The target was a Fibrobacter succinogenes major paralogous domain-containing protein from an unclassified Fibrobacter.

Target sequence: MPTSSYFDMTNQFNEKVSYGEFTDPRDGHKYRTVSLKDGIYYTDTLVYFAENLNFGKMIAGGTVQGDSTKYCYDDDPWYCENGWGGLYTWSNAMNLPSVCDSVSLGSEQCNYSFARDKDGKLIDGEIIHQGLCPDGWHIANDGEWANLQTKSSNSVAYYMGSKVAGFGSNDYGLSILPTGCWIPLGGKFDSIKKYSLYWLPQQYPDYDDSAYGVIIQSIDVSRTARSVKTQAFPVRCVKNY

Starting minibinder sequence: MSENVKEQLKQLKDSYLFAKKDFKKTEKGQKIIKKFEKLMEELKGKSDEEIEEMIYDFVSENVEFFLFPDHF

Predicted starting complex, target first:
Amino acid sequence: MPTSSYFDMTNQFNEKVSYGEFTDPRDGHKYRTVSLKDGIYYTDTLVYFAENLNFGKMIAGGTVQGDSTKYCYDDDPWYCENGWGGLYTWSNAMNLPSVCDSVSLGSEQCNYSFARDKDGKLIDGEIIHQGLCPDGWHIANDGEWANLQTKSSNSVAYYMGSKVAGFGSNDYGLSILPTGCWIPLGGKFDSIKKYSLYWLPQQYPDYDDSAYGVIIQSIDVSRTARSVKTQAFPVRCVKNY
Amino acid sequence: MSENVKEQLKQLKDSYLFAKKDFKKTEKGQKIIKKFEKLMEELKGKSDEEIEEMIYDFVSENVEFFLFPDHF
């Protein structure tokens, strides 16, 4: 029988980083934030949540999400309450009706589109979509995850990961936890301690039920992974710019 | 058959069809396809509870396919 002890969260954050703080006015949750700069190709500073989004009312795994709900790992509120954050199906994370998990955006049943600038174009070639992020923030997109990577670093995932569970060095201060996820086939939470996964605001081509996610292991980041929309992942938010 | 089991079987079939469509060219993909086919044959005649347990175990044993299939 495994012990009922939870993870030691003492070293979740990097004490050498000067964190900001954001309080979500919808629910009073507080998030540390970190200002981060660059991959090899450009130098813009972006402000990232250094914690996973925790917005929403907890419901049991397998219950259809929507109306500001979340899962907590193993249906245990401790994980939501102690930095691991909520787990969100793709449509819920995107603040879309749950039917959007089975049909593509733009279809009759899911007649929505992602946010664009005043001219109808993607902002700087990237999708800026608020989803469940608080006002003034948006779901971290593919370019913003890429902004953290460098050509010269085989350790970029390790630098993103928190020291909790031995996941990373946390040099960047992002404090990524190995959250695992919800998998609807089999009705289970799985892969805590092994992987962190994040939704992107991007549908996967050729499969109405799929979207892109980011998968973080201690030594690798994949930014183009196909994921079934009804899996549930954490969300990270980036400050609007 | 319960509504949960009907949904689980639909999702299993959809995952299998995805595997067959996109992963038949690699050794890892061929192995996972055969595992799906074996499971679907073994599920015939099983109770709802048995089906739920067998699918649960299958996902646990093959979790990497469900999380990052592009590695197959």

All structures and effects on binding were computed rather than measured.

The first variant swapped binder tyrosine 56 to threonine and leucine 67 to glutamine, both in helix 3. Tyr56 had rested against target Lys188, and Leu67 against Cys181, Ile183, Tyr195 and Leu197. Predicted affinity was far lower than for the starting design, which remained the reference. Thr56 hydrogen-bonded to the target's Gly186 backbone, Gln67 retained only Ile183, and binder Glu64 lost its hydrogen bond to Tyr195. A polar amide probably suited this hydrophobic patch poorly, although either swap could have contributed.

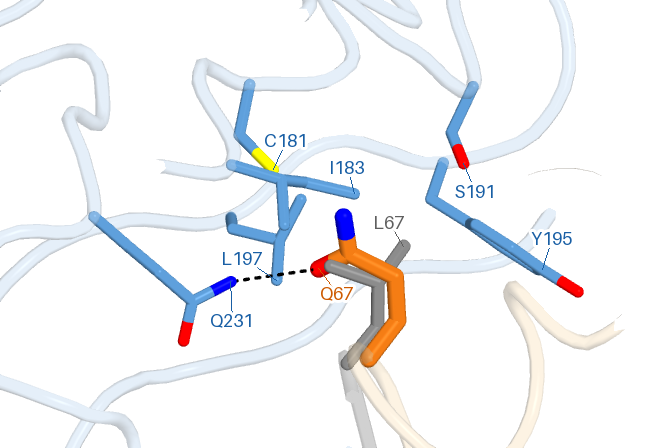
Binder leucine 67 to glutamine near target Cys181, Ile183, Tyr195 and Leu197, with the old side chain gray, the new one orange and target residues blue. These views use one predicted model apiece and draw its polar contacts as dashes; the text follows the consensus of the predictions, so the two can differ.

In binder helix 1, glutamine 11 was swapped to methionine and lysine 13 to arginine. Gln11 had touched target Pro184 and hydrogen-bonded to the Leu185 backbone, while Lys13 had no persistent contact. The calculation favored this variant, and it became the reference. Met11 lay against both Pro184 and Leu185, and Arg13 made no lasting contact. Better coverage of these nonpolar residues was a plausible cause, though the swaps were not separated.

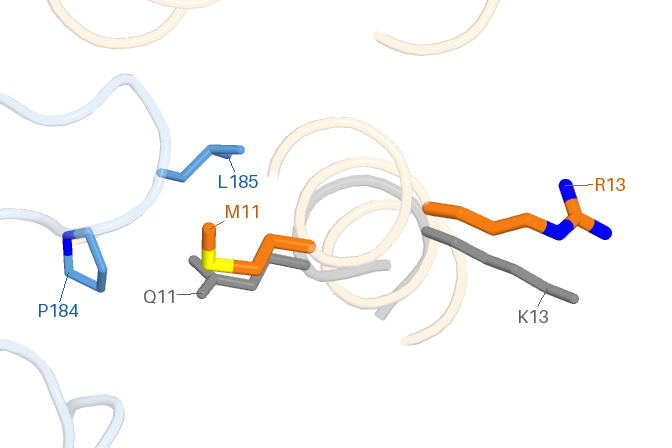
Binder glutamine 11 to methionine and lysine 13 to arginine, with target Pro184 and Leu185.

Binder glutamine 8 to tryptophan was combined with valine 59 to isoleucine. Gln8 had hydrogen-bonded to the backbone of target Pro184 and Gly186 and touched Leu185 and Gly186; Val59 had contacted Ile183, Leu185 and Lys188. Computed binding went down. Ile59 kept the same partners, whereas Trp8 spread over target Leu185, Gly186 and Gly187 without the hydrogen bonds. Their loss was the likelier cause, but crowding by Ile59 could not be excluded.

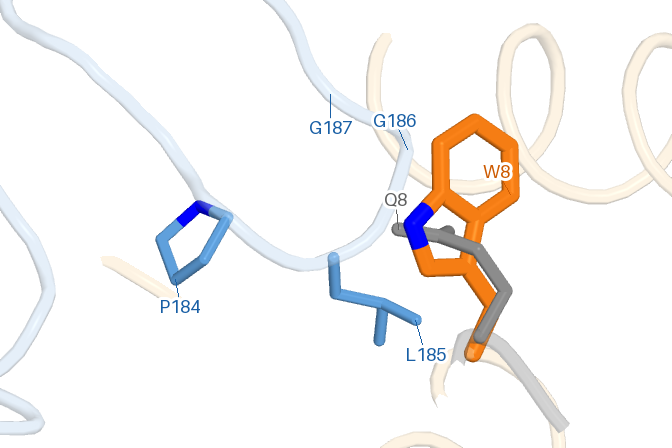
Binder glutamine 8 to tryptophan beside target Pro184, Leu185, Gly186 and Gly187.

The next variant swapped binder phenylalanine 66 to valine and leucine 67 to aspartate. Phe66 had leaned on target Leu185, and Leu67 had covered the patch around Leu197. The pair was predicted to be severely damaging. No reliable binding arrangement emerged, so new contacts could not be assigned. Shrinking one hydrophobic side chain while charging its neighbor presumably undermined the nonpolar interface.

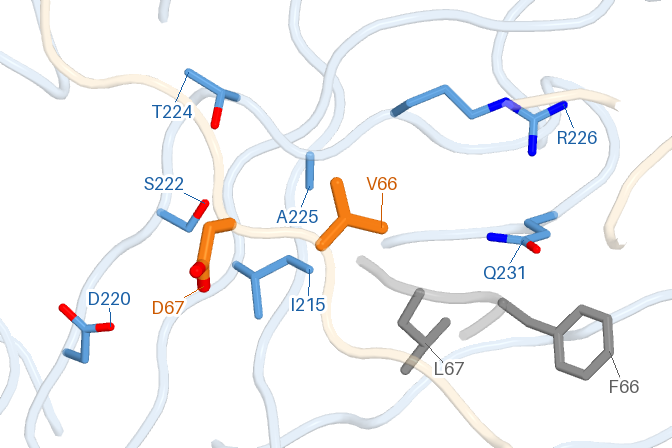
Binder phenylalanine 66 to valine and leucine 67 to aspartate, overlaid on the earlier design's pose near target Ile215, Arg226 and Gln231.

Binder isoleucine 55, which abutted target Leu185, was swapped to alanine, and glutamate 64, which hydrogen-bonded to target Tyr195, to leucine. This variant came out behind in the prediction. Ala55 only grazed Leu185 and Gly186, and Leu64 scarcely reached Tyr195. Binder Tyr56 gained packing on target Gly186 as Gln8 lost it. Both swaps removed an interaction, so either could have explained the decline.

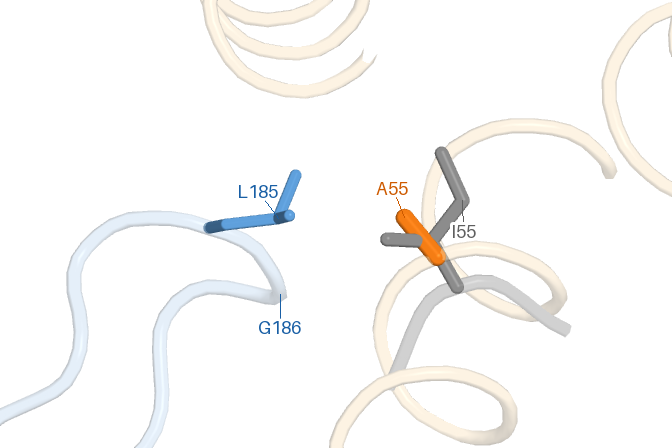
Binder isoleucine 55 to alanine beside target Leu185 and Gly186.

Near the binder's C-terminus, histidine 71, which only brushed target Ser222, was swapped to lysine. Predicted affinity was essentially unchanged, and His71 was retained. Lys71 formed a salt bridge with target Asp220, perhaps worth little because water competes for exposed charges on a flexible tail.

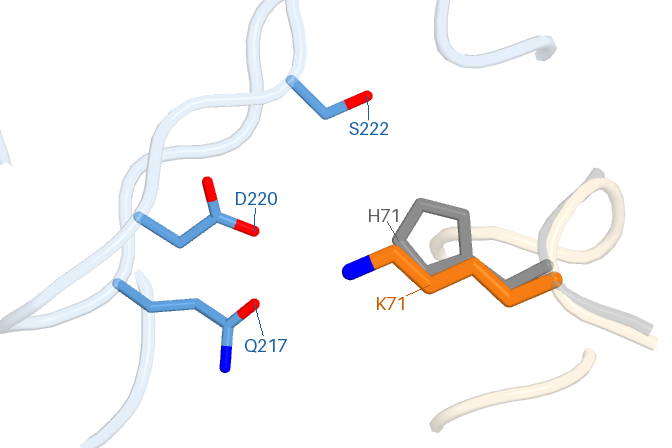
Binder histidine 71 to lysine near target Gln217, Asp220 and Ser222.

Binder leucine 12 to lysine was paired with valine 63 to serine. Leu12 had packed against target Leu185, and Val63 against Asp190. The calculation strongly disfavored the variant and could not place it on the target with confidence. A charge beside Leu185 may have been costly, as may serine's smaller size and weak preference for helices.

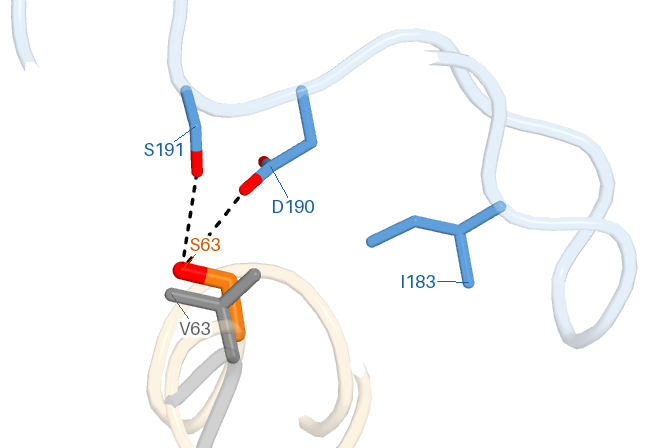
Binder valine 63 to serine near target Ile183, Asp190 and Ser191.

In binder helix 2, methionine 40, which made no consistent target contact, was swapped to leucine. The change was predicted to be tolerated, without a gain, and was not carried forward. Leu40 also stayed clear of the target, as expected for a conservative swap outside the interface.

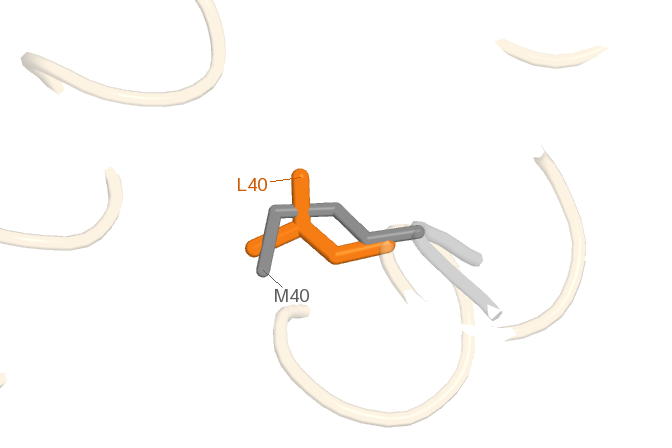
Binder methionine 40 to leucine, with no target residue close enough to draw.

Another variant swapped binder glutamine 8 to phenylalanine and phenylalanine 18 to leucine. Gln8 had bonded to the target's Pro184 and Gly186 backbone, and Phe18 had lain against Tyr207 and Arg226. Predicted affinity was lower. Phe8 contacted Gly186 and Gly187 but could not hydrogen-bond, and Leu18 retained only Tyr207. Binder Asp22 and Asp70 gained salt bridges to target Arg226, which apparently did not compensate for these losses.

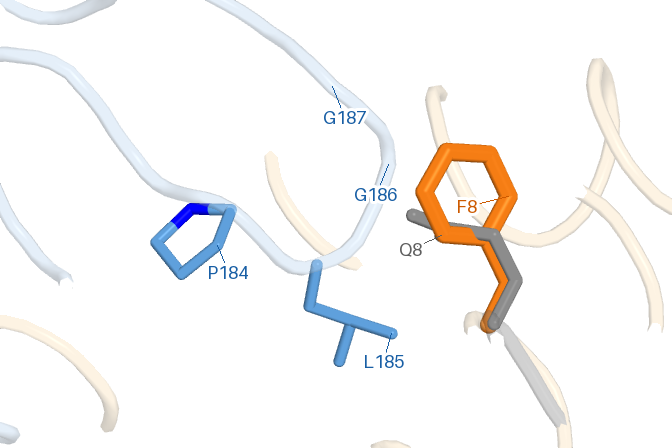
Binder glutamine 8 to phenylalanine beside target Pro184, Leu185, Gly186 and Gly187.

Binder methionine 11, in contact with target Pro184 and Leu185, was then swapped to arginine. Computed binding held level, and Met11 stayed. Arg11 preserved the packing and added a hydrogen bond to target Thr230. Its long aliphatic stem probably stood in for methionine, suggesting that nonpolar reach mattered more than the terminal group.

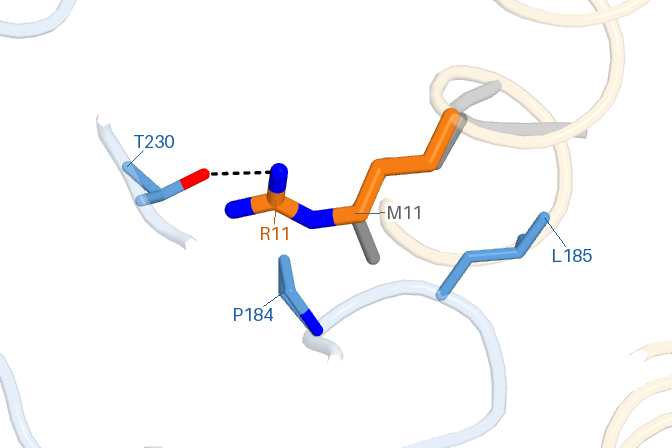
Binder methionine 11 to arginine with target Pro184, Leu185 and Thr230.

Binder phenylalanine 66, a partner of target Leu185, was swapped to tryptophan. The calculation disfavored the change. Trp66 still met Leu185, but binder Leu67 lost contact with target Ile183, while binder Lys21 gained contact with Tyr207. The larger ring may have disturbed how the end of helix 3 was seated.

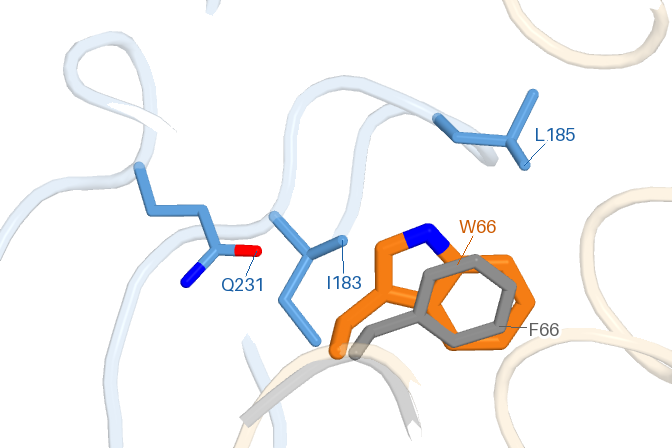
Binder phenylalanine 66 to tryptophan near target Ile183, Leu185 and Gln231.

Binder leucine 67, set among target Cys181, Ile183, Tyr195 and Leu197, was swapped to tyrosine. Computed binding fell sharply, and no dependable pose was obtained. This swap isolated position 67 and suggested that its site could not accommodate a bulky ring with a polar tip.

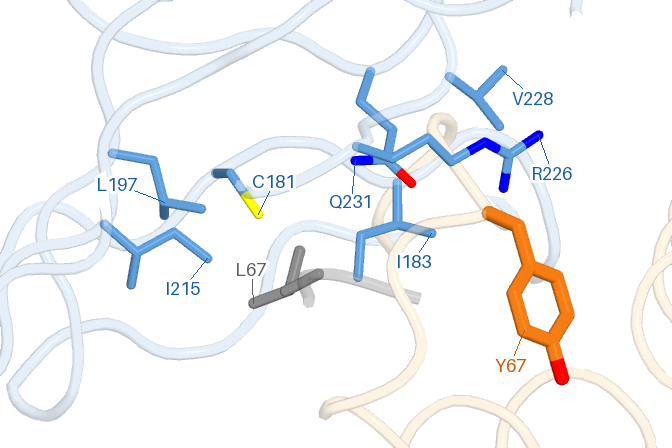
Binder leucine 67 to tyrosine, overlaid on the earlier design's pose near target Cys181, Ile183, Leu197 and Ile215.

Binder glutamine 8 to leucine was tested with leucine 67 to isoleucine. Gln8 had bonded to the backbone around target Leu185, and Leu67 had occupied the patch containing Ile183. The variant came out far behind in the prediction. Leu8 hardly met its target loop, while Ile67 kept Cys181, Tyr195 and Leu197 and exchanged Ile183 for Ile215. Lost hydrogen bonds, isoleucine's branching near the backbone, or both may have been responsible.

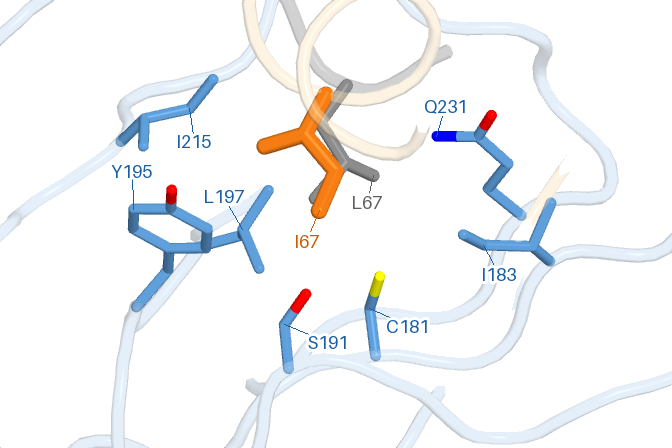
Binder leucine 67 to isoleucine among target Cys181, Ile183, Tyr195, Leu197 and Ile215.

Binder phenylalanine 23, a loop residue without a stable target contact, was swapped to valine. This was predicted to be advantageous, and the variant became the reference. Val23 made no steady contact either, but the interface shifted. Binder Glu64 gained packing against target Tyr195, and Phe66 a backbone hydrogen bond to Gln231. Binder Gln8 stopped packing against target Gly186, Leu67 left Cys181 and Ile183, and Asp14 approached the like-charged Asp209. These mixed changes did not clearly explain the gain, which was presumably indirect.

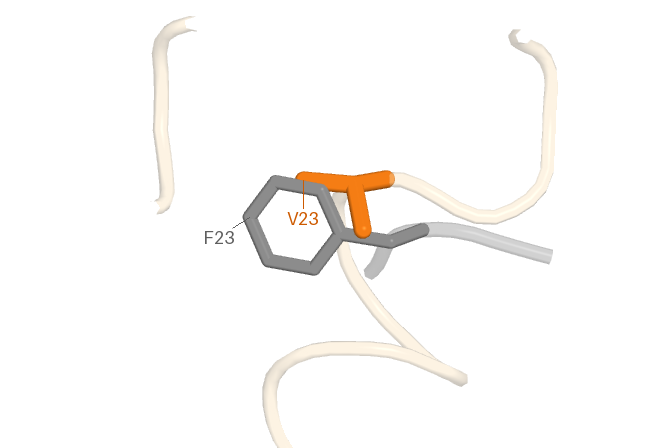
Binder phenylalanine 23 to valine, with no target residue near enough to show.

Binder lysine 21, which skimmed target Tyr207, was swapped to arginine. The prediction was about the same, so Lys21 was kept. Arg21 made similarly marginal contact, probably leaving the interface little altered.

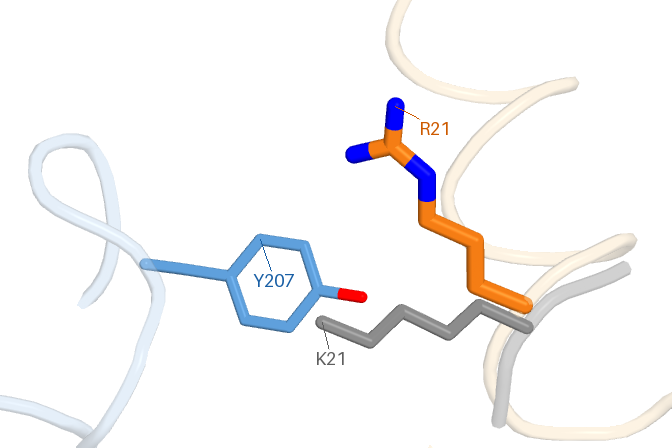
Binder lysine 21 to arginine beside target Tyr207.

Binder histidine 71 to lysine was tested on the Val23 reference, where His71 hydrogen-bonded to the backbone of target Thr224. Predicted affinity was lower. Lys71 lost that bond, only brushed Ser222 and formed no salt bridge with Asp220. The previously neutral swap probably became costly because histidine now had an interaction to lose.

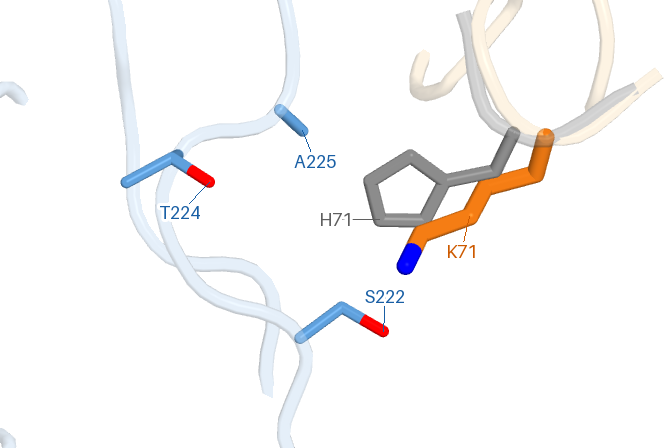
Binder histidine 71 to lysine near target Ser222, Thr224 and Ala225.

The best design overall carried glutamine 11 to methionine, lysine 13 to arginine and phenylalanine 23 to valine. Its interface was confidently modelled, and its predicted affinity was far higher than at the start.

Final sequence: MSENVKEQLKMLRDSYLFAKKDVKKTEKGQKIIKKFEKLMEELKGKSDEEIEEMIYDFVSENVEFFLFPDHF

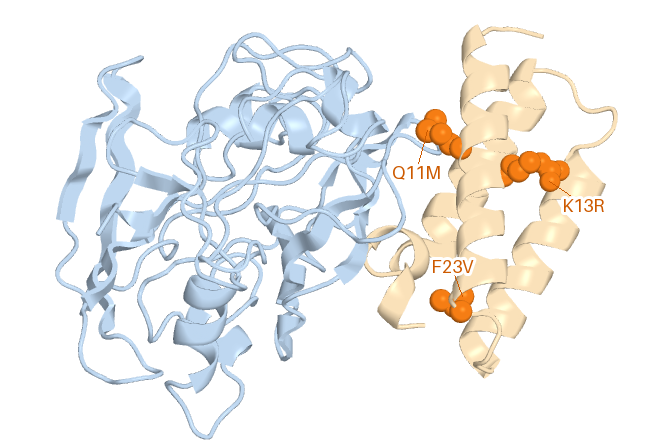
The final complex, with the target pale blue, the binder pale orange and side chains that differ from the start as orange spheres.

The predictions favored a nonpolar collar around target Leu185, formed by binder Leu12, Ile55, Val59, Phe66 and a long side chain at position 11, either methionine or arginine. Binder Leu67 against target Tyr195 and Leu197 appeared especially sensitive: every variant replacing it fared far worse, although only tyrosine was tested alone. Binder Phe68 extended this packing to target Ile215, while Phe18 covered Tyr207 and Arg226, Tyr56 met Lys188, and Val63 met Asp190.

Around this core, the predictions favored retaining hydrogen bonds from binder Gln8 and His71 to the target backbone, and possibly from Glu64 to Tyr195, with the evidence for Gln8 and Glu64 coming only from paired swaps. Valine was preferred to phenylalanine at binder position 23, outside the interface. The calculations argued against larger rings at binder positions 66 and 67, hydrophobic replacements for Gln8, and shrinking or charging the nonpolar core. Added peripheral salt bridges and hydrogen bonds brought no evident predicted gain.